# Changing an antibody Fv against a thioredoxin domain-containing protein

The target was a thioredoxin domain-containing protein from unclassified Acidobacteriota.

Target sequence: MAAGEIGSRLPDFSVNDLRGNALSSANFRGKVVLIDFWATWCQPCKKEMPGYQKLADTYGPRGLVVIGFKFDNMPDTEDPLQFAKSIGVHYPLAVATEDVRQRFGGIEGLPTTMIYDRDGILRTKVIGFEYAEKIEQALKPLL

Starting Fv, with VH and VL each numbered sequentially: VH: QVQLVESGAEVKKPGSSVKVSCKASGGIYALYFASWVRQAPGRGLEWMGRFSHVFGTTNYAQNFPGRVTITADKSTSTVYMELRSLTSDDTAVYYCARLKGMIEMDVWGQGTMVTVSS VL: AIRMTQSPSTLSASVGDRVTITCRASQTIDDFLAWYQQKPGKAPKLLIYDASSLQSGVPSRFSGSGSGTEFTLTISSLQPDDFATYYCQQTDINYPSTFGQGTRLEIK

Co-folded model of the target and the binder:
């Protein structure tokens, strides 16, 4: 399976998040992992992310991990941590460098949401804005 | 201050094609996300499509199946719209616009009048 | 495609009047809606984005409201500069964008 296709594996990565904490794919073995690609200049991302914070709050105790990867291919329009604070998002956020984006098979648009099951297999990929309720429907069977 | 300058007015015959350019001033990356909108005389606005330089992708309105191509030239900060198989119904002013936040058209070109007549 | 319907098509009003223009979507678009003003011979100008957010440099007499399928643009006290045609646009990036047919605001 090519990276970023349904059935592909969660790629290996080891990065620091925007707060300086280590964020490694190895730490998510046995978890359902929601990856969200975003940017400070992406208005639809800004609308989507608060719903993902609610999913993290609700399902974190049941093994959901939510991670945001911010595109670095254009200058930020505001400080990324201030952006997150303004919309109440505190799940881990890291930079989606070109290397990270390629490990996920290349990202064709924003927002992009990827849900990996507990075996690290990609089960859902959504390109574009999506309501958190529909994402919830996709991730609940995996928990 | 970003300004968008479009190419000059054109008169075309039915069956031909037109290619309108839109050049950004004041910034190389002003057209990272751009859209084309047309307006026939006395009529409303009609969205034609958008271009994302960031992702190298385009999205087109369904009203122009196979007739519209939107392209860009990074080195000249220019976006193009080509409309093929012209009819008199394509007589309109063609606007380019920059998309703020990927969605809102906050800066517009001055418009390019395209007249299609035999 | 998501159909956007504006009402009224033409509105006559006097300086100082409060006016309201409505826009209805054929399906829910949440708050993915923009309002534009266009004067004859000119490109449109963005007034409102995200249904209710005022674009920088737009006078505070303009306001927008609504979500889902019904939206309004309100001008609280008309000025001479406000006589123009107004368009709504659905801006959900998951769909091809569409405009309402326009509302012409005329001097009474």

All structures and binding outcomes here came from computer models of the complex, so they are predictions rather than measurements.

## VH Tyr32Leu

The starting Fv served as the first template. Its VH Tyr32, in CDR-H1, rested against the target's Met74. Introducing Tyr32Leu kept the predicted affinity about the same. Leucine reached Met74 too, suggesting that this flexible, nonpolar partner did not need an aromatic ring. The template kept its tyrosine.

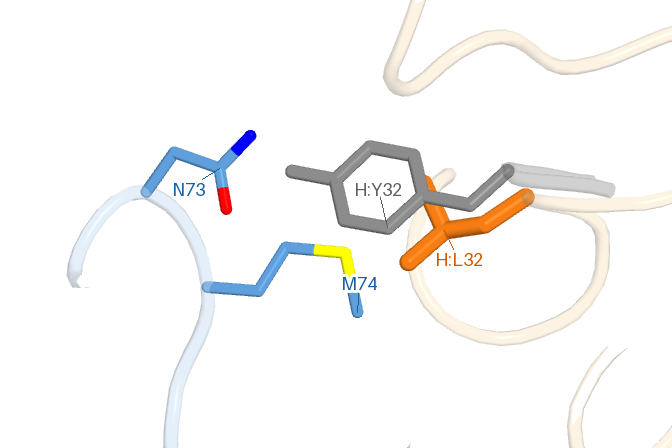
VH Tyr32Leu beside target Asn73 and Met74, with the old side chain gray, the new one orange and target residues blue, as in all the close-ups. The close-ups each come from a single predicted structure, whose polar contacts are dashed; the text follows the consensus of the predictions, so the two can differ.

## VH Ile103Ser

VH Ile103, in CDR-H3, lay against Gln43 and Pro44 on a target helix. The predicted outcome for Ile103Ser, compared with the template, was a large loss. The model could not place this design reliably, leaving no contacts to interpret. Small, polar serine probably could not replace the nonpolar surface that isoleucine offered the proline ring. Isoleucine stayed.

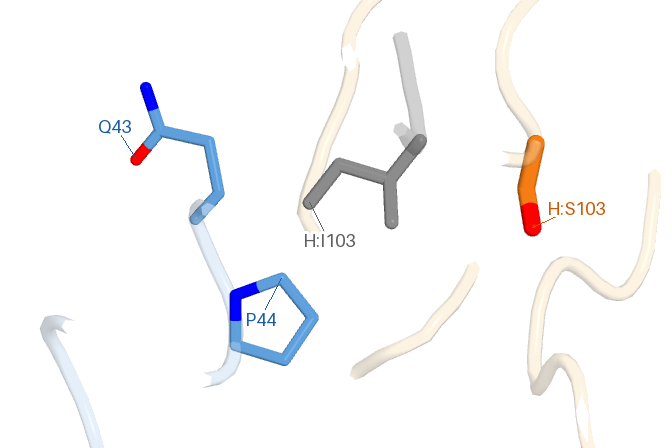
VH Ile103Ser with target Gln43 and Pro44.

## VH His53Leu and VL Asp30Ala

VH His53, in CDR-H2, had no consistent contact with the target, while VL Asp30, in CDR-L1, touched the target's Tyr131. Relative to the template, predicted binding improved greatly with His53Leu and Asp30Ala, and this design became the new template.

VH Leu53 also made no lasting contact. VL Ala30 stayed against Tyr131 and added a hydrogen bond to it through its own backbone. Removing a carboxylate may have let the loop settle more comfortably against the ring, although an indirect contribution from Leu53 could not be excluded.

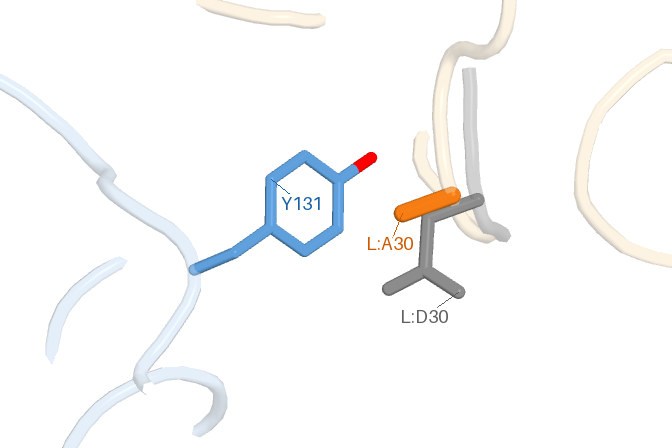
VL Asp30Ala with target Tyr131.

## VH Phe55Ile and VH Gly101Glu

VH Phe55, in CDR-H2, covered the target's Phe71, Glu108, Gly109 and Leu110. VH Gly101, in CDR-H3, shared a backbone-to-backbone hydrogen bond with the target's Gln43. When Phe55Ile and Gly101Glu were modeled, the complex was destabilized, and the pair was dropped.

Ile55 reached only Gly109 and Leu110. Glu101 kept the backbone bond, touched the target's Trp41 and Gln43 and formed a salt bridge with its Lys46, but also approached the like-charged Glu78. VH Ile103 lost touch with Gln43. The missing aromatic ring was a plausible cause, though the changes were not separated here.

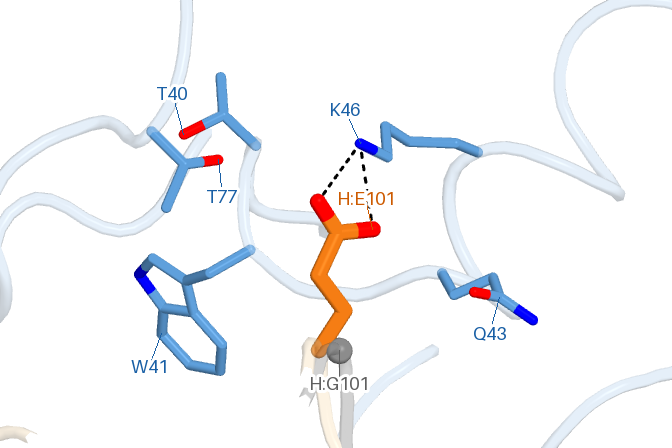
VH Gly101Glu with target Thr40, Trp41, Gln43, Lys46 and Thr77.

## VH Phe33Tyr and VH Ile103Phe

VH Phe33, in CDR-H1, sat against the target's Trp41, and VH Ile103 against its Gln43 and Pro44. With Phe33Tyr and Ile103Phe, the complex was expected to be much less stable. No dependable binding arrangement emerged, so any explanation was tentative: a rigid ring at 103 might have crowded the helix, or the added hydroxyl at 33 might have lacked a partner. Neither change was kept.

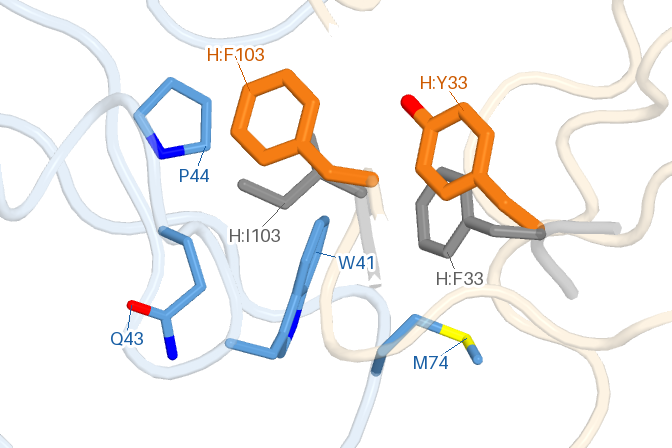
VH Ile103Phe and Phe33Tyr with target Trp41, Gln43, Pro44 and Met74.

## VH Gly101Gln and VL Asn94Arg

VH Gly101 bonded to the backbone of the target's Gln43. VL Asn94, in CDR-L3, touched the target's Gly128 and hydrogen-bonded to the backbone of its Phe129. Introducing Gly101Gln and Asn94Arg lowered the predicted affinity, and the template stood.

Both bonds survived. Gln101 added contact with Trp41 and Gln43, while Arg94 leaned on Phe129 and formed a salt bridge with the target's Glu130. These contacts did not explain the loss. Immobilizing long polar side chains and stripping away their water can cost more than the new interactions repay.

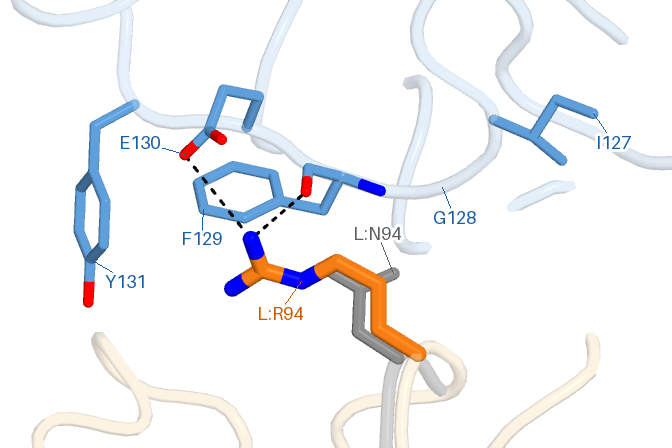
VL Asn94Arg with target Ile127, Gly128, Phe129, Glu130 and Tyr131.

## VL Thr91Ile and VL Asp92His

Neither VL Thr91 nor VL Asp92, both in CDR-L3, held a consistent contact with the target. The computed outcome for Thr91Ile with Asp92His was a gain, and both entered the template.

Ile91 still made no regular contact, but His92 met the target's Phe129, as did neighboring VL Ile93. An imidazole ring probably suited that aromatic surface better than a carboxylate, though this design alone could not divide the credit.

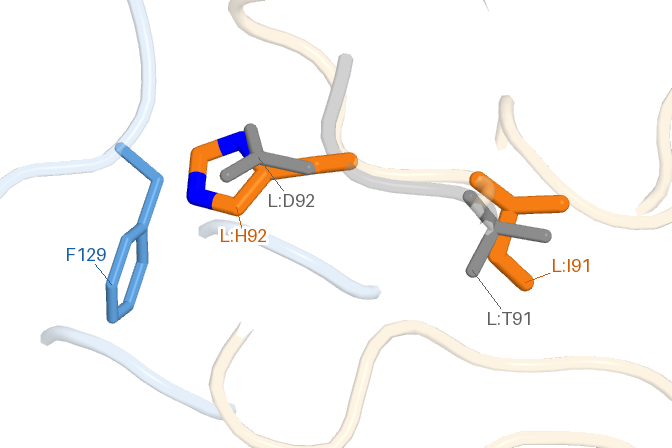
VL Asp92His and Thr91Ile with target Phe129.

## VH Tyr32Leu on the updated template

VH Tyr32 still rested on the target's Met74. Relative to the updated template, predicted binding remained about level with Tyr32Leu. Leucine again preserved the contact, while VH Tyr29 picked up Met74 and VH Phe55 picked up the target's Trp41. The additions brought no evident benefit, and tyrosine was retained.

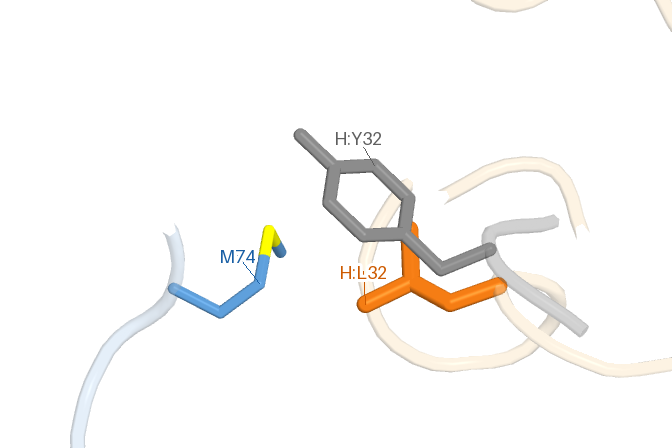
VH Tyr32Leu with target Met74.

## VL Ala30Ser and VL Ile93Tyr

VL Ala30 touched the target's Tyr131 and held a backbone hydrogen bond to it, while VL Ile93 spanned the target's Pro44 and Phe129. Modeling Ala30Ser with Ile93Tyr destabilized the complex, so both were discarded.

Ser30 stayed against Tyr131 without the hydrogen bond, and Tyr93 kept Pro44 but lost Phe129. Each position gave something up near the same aromatic stretch of the target, and either could have accounted for the decline.

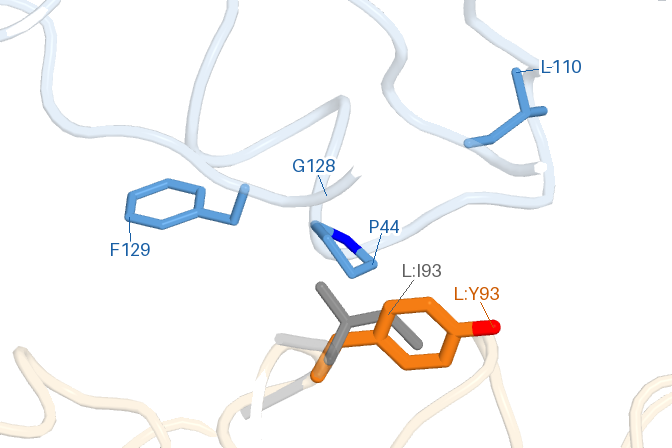
VL Ile93Tyr with target Pro44, Leu110, Gly128 and Phe129.

## VH Tyr32Asp and VH Ala34Pro

VH Tyr32 contacted the target's Met74, whereas nearby VH Ala34 had no regular partner on the target. With Tyr32Asp and Ala34Pro, the complex was predicted to be less stable, and the template was left alone.

Asp32 only grazed Met74, Pro34 made no lasting contact, and VL Asp50 lost its hold on the target's Gln43, hydrogen bond included. A charge was probably a poor match for methionine, but proline could also have distorted the binder's backbone.

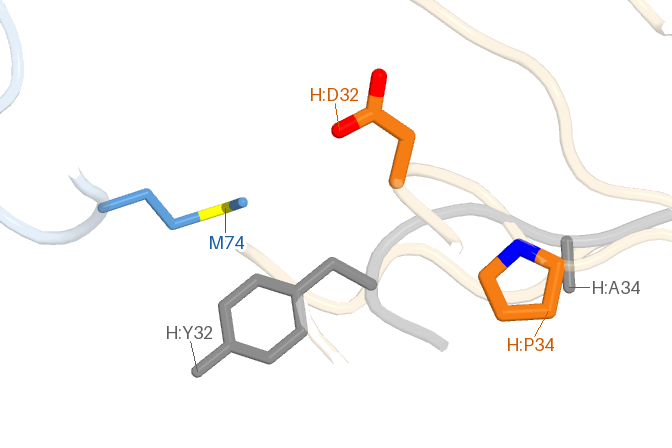
VH Tyr32Asp and Ala34Pro with target Met74.

## VH Glu104Thr

VH Glu104, in CDR-H3, made no consistent contact with the target. Introducing Glu104Thr raised the predicted affinity, and the change was carried forward.

Thr104 hydrogen-bonded to the target's Gln43, and VL Asp50 gained close contact with the target's Lys47. The short, neutral side chain apparently placed its hydroxyl where Gln43 could use it, while removing a charge that had no steady partner across the interface.

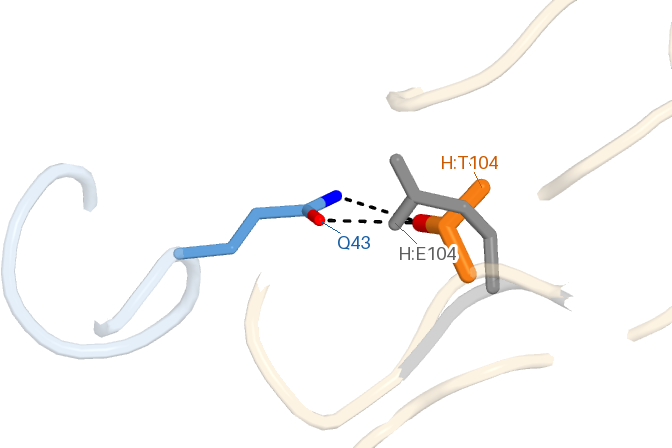
VH Glu104Thr with target Gln43.

## VL His92Asp

VL His92 lay against the target's Phe129, and His92Asp restored the starting residue. The predicted outcome, measured against no experiment but compared with the template, was a loss.

Asp92 made no lasting contact, and VL Ile93 slipped off the target's Gly128 and Phe129. Because VL Ile91 remained, this design isolated a benefit from histidine, which seemed both to touch Phe129 and to help position its neighbor. Histidine stayed.

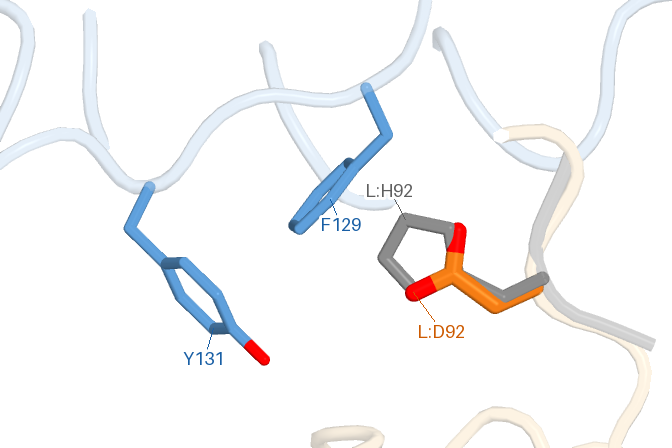
VL His92Asp with target Phe129 and Tyr131.

## VH Phe33Tyr and VH Ile103Leu

VH Phe33 touched the target's Trp41, and VH Ile103 its Gln43 and Pro44. Relative to the template, predicted binding deteriorated with Phe33Tyr and Ile103Leu, and neither was adopted.

Both replacements kept those partners. However, VH Thr104 lost its hydrogen bond to Gln43, and VL Thr28 lost its contact and hydrogen bond with the target's Tyr131. Either conservative change may have shifted how the Fv sat. The decline was milder than when Tyr33 accompanied Phe103, hinting that leucine fitted better than a ring, though the templates differed.

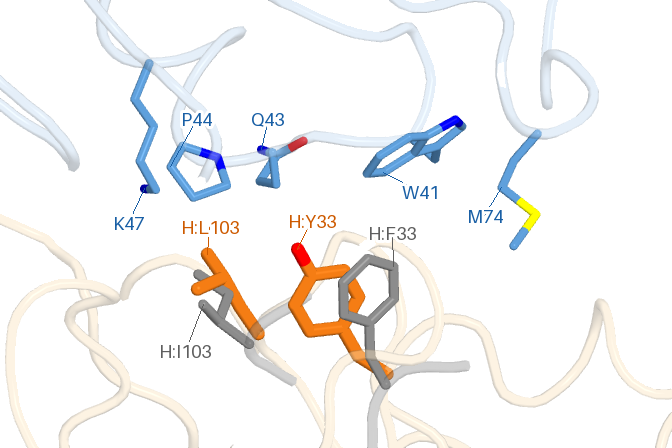
VH Ile103Leu and Phe33Tyr with target Trp41, Gln43, Pro44, Lys47 and Met74.

## VH Phe33Ile and VH Phe55Asn

VH Phe33 and VH Phe55 both touched the target's Trp41, with Phe55 also covering its Phe71 and Glu108 through Leu110. When Phe33Ile and Phe55Asn were modeled, the complex was strongly destabilized, and both phenylalanines were retained.

Ile33 no longer held on to the target. Asn55 kept only Glu108, hydrogen-bonding to its backbone. VH Val54 picked up Trp41, but that and the new bond probably could not make up for so much uncovered hydrophobic surface.

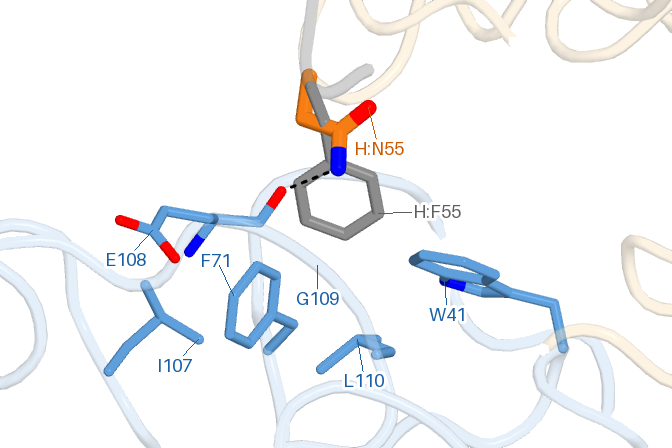
VH Phe55Asn with target Trp41, Phe71, Ile107, Glu108, Gly109 and Leu110.

## VH Tyr32Thr and VH Thr57Ser

VH Tyr32 rested on the target's Met74, and VH Thr57, in CDR-H2, just brushed its Glu108. With Tyr32Thr and Thr57Ser, the complex was expected to be about as stable as before. Thr32 still reached Met74, while Ser57 had no regular contact. Modest nonpolar contact seemed sufficient at 32, and the marginal touch at 57 dispensable. The template did not change.

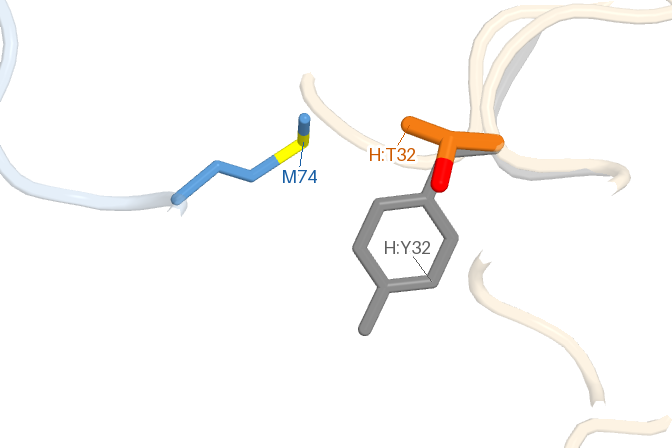
VH Tyr32Thr with target Met74.

## VH Gly101Glu

VH Gly101 held its backbone hydrogen bond with the target's Gln43. Introducing Gly101Glu alone left the predicted affinity about the same, so glycine stayed.

Glu101 again kept that bond, touched the target's Trp41 and Gln43, and paired with its Lys46 while sitting near Glu78. Repulsion and lost contacts, including the bond from VH Thr104 to Gln43, may have canceled the salt bridge. This pointed to VH Phe55Ile as the likelier cause of the earlier paired loss, albeit on a different template.

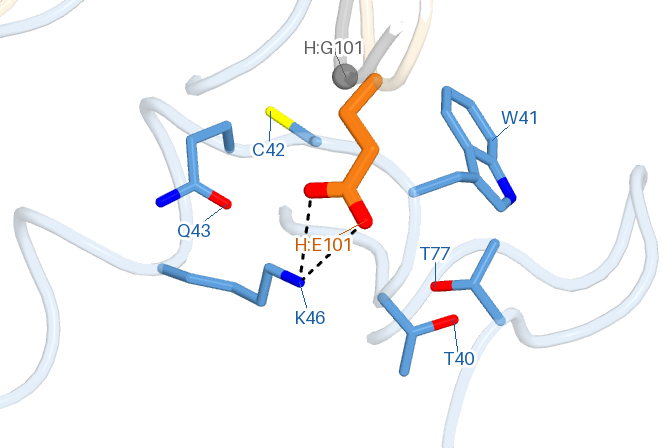
VH Gly101Glu with target Thr40, Trp41, Cys42, Gln43, Lys46 and Thr77.

## VH Tyr29Phe and VH Met102Phe

VH Tyr29, in CDR-H1, only skimmed the target's Pro75, while VH Met102, in CDR-H3, nestled against its Trp41, Cys42 and Leu110. The predicted outcome for Tyr29Phe with Met102Phe was a large loss, and the pair was dropped.

Phe29 made no lasting contact. Phe102 kept Leu110 but traded Trp41 and Cys42 for the target's Pro44. A rigid ring likely could not follow the contour that flexible methionine filled, although the change at 29 was not ruled out.

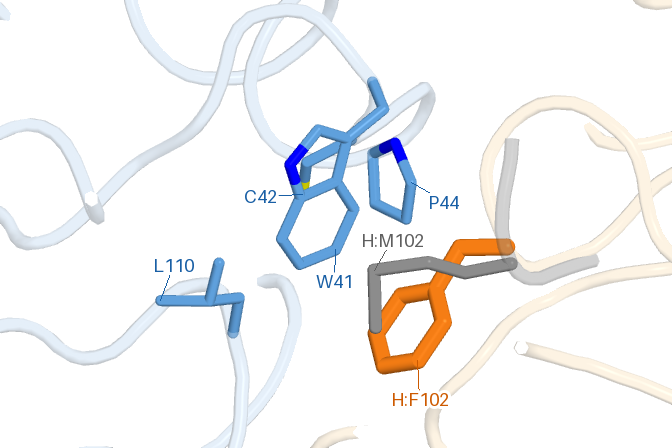
VH Met102Phe with target Trp41, Cys42, Pro44 and Leu110.

## What this target wants from a binder

The best design carried VH His53Leu and Glu104Thr with VL Asp30Ala, Thr91Ile and Asp92His. It was predicted to bind far better than the starting Fv, and its interface was modeled with confidence.

Final sequences: VH: QVQLVESGAEVKKPGSSVKVSCKASGGIYALYFASWVRQAPGRGLEWMGRFSLVFGTTNYAQNFPGRVTITADKSTSTVYMELRSLTSDDTAVYYCARLKGMITMDVWGQGTMVTVSS VL: AIRMTQSPSTLSASVGDRVTITCRASQTIADFLAWYQQKPGKAPKLLIYDASSLQSGVPSRFSGSGSGTEFTLTISSLQPDDFATYYCQQIHINYPSTFGQGTRLEIK

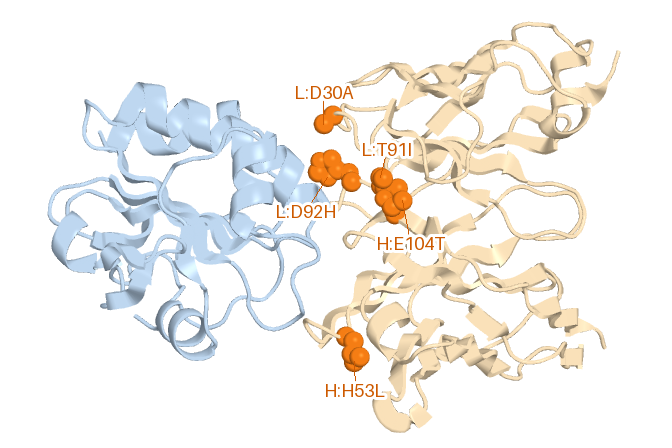
The whole final complex, with the target pale blue, the binder pale orange and side chains that differ from the start as orange spheres.

The predictions favored closely fitted hydrophobic side chains on VH: Phe33 against the target's Trp41, Phe55 across its Phe71 and Glu108–Leu110 loop, flexible Met102 beside its Cys42, and branched Ile103 over its Pro44. Of these, only position 103 was changed alone. The target's Gln43 suited hydrogen bonds from the VH Gly101 backbone, a short neutral VH Thr104 and VL Asp50. VH position 32 was forgiving, with tyrosine, leucine or threonine serving against the target's Met74.

On VL, the predictions favored small Ala30 beside the target's Tyr131, and His92 and Ile93 against its Phe129, with Asn94 bonding to the backbone there. VL Asp31 and Asp50 formed salt bridges with the target's Lys47, and VL Phe32 lay between its Pro44, Lys47 and Phe129, though none of these three binder residues was varied.

The models argued against acidic residues at VL 92 and VH 104, and probably VL 30, and against shrinking, stiffening or adding polarity to the hydrophobic VH contacts. Designs that added salt bridges to the target's Lys46 or Glu130 brought no predicted gain. Improvements came instead in designs that exchanged an unpaired acidic side chain for a neutral one while leaving the hydrophobic core of the interface intact.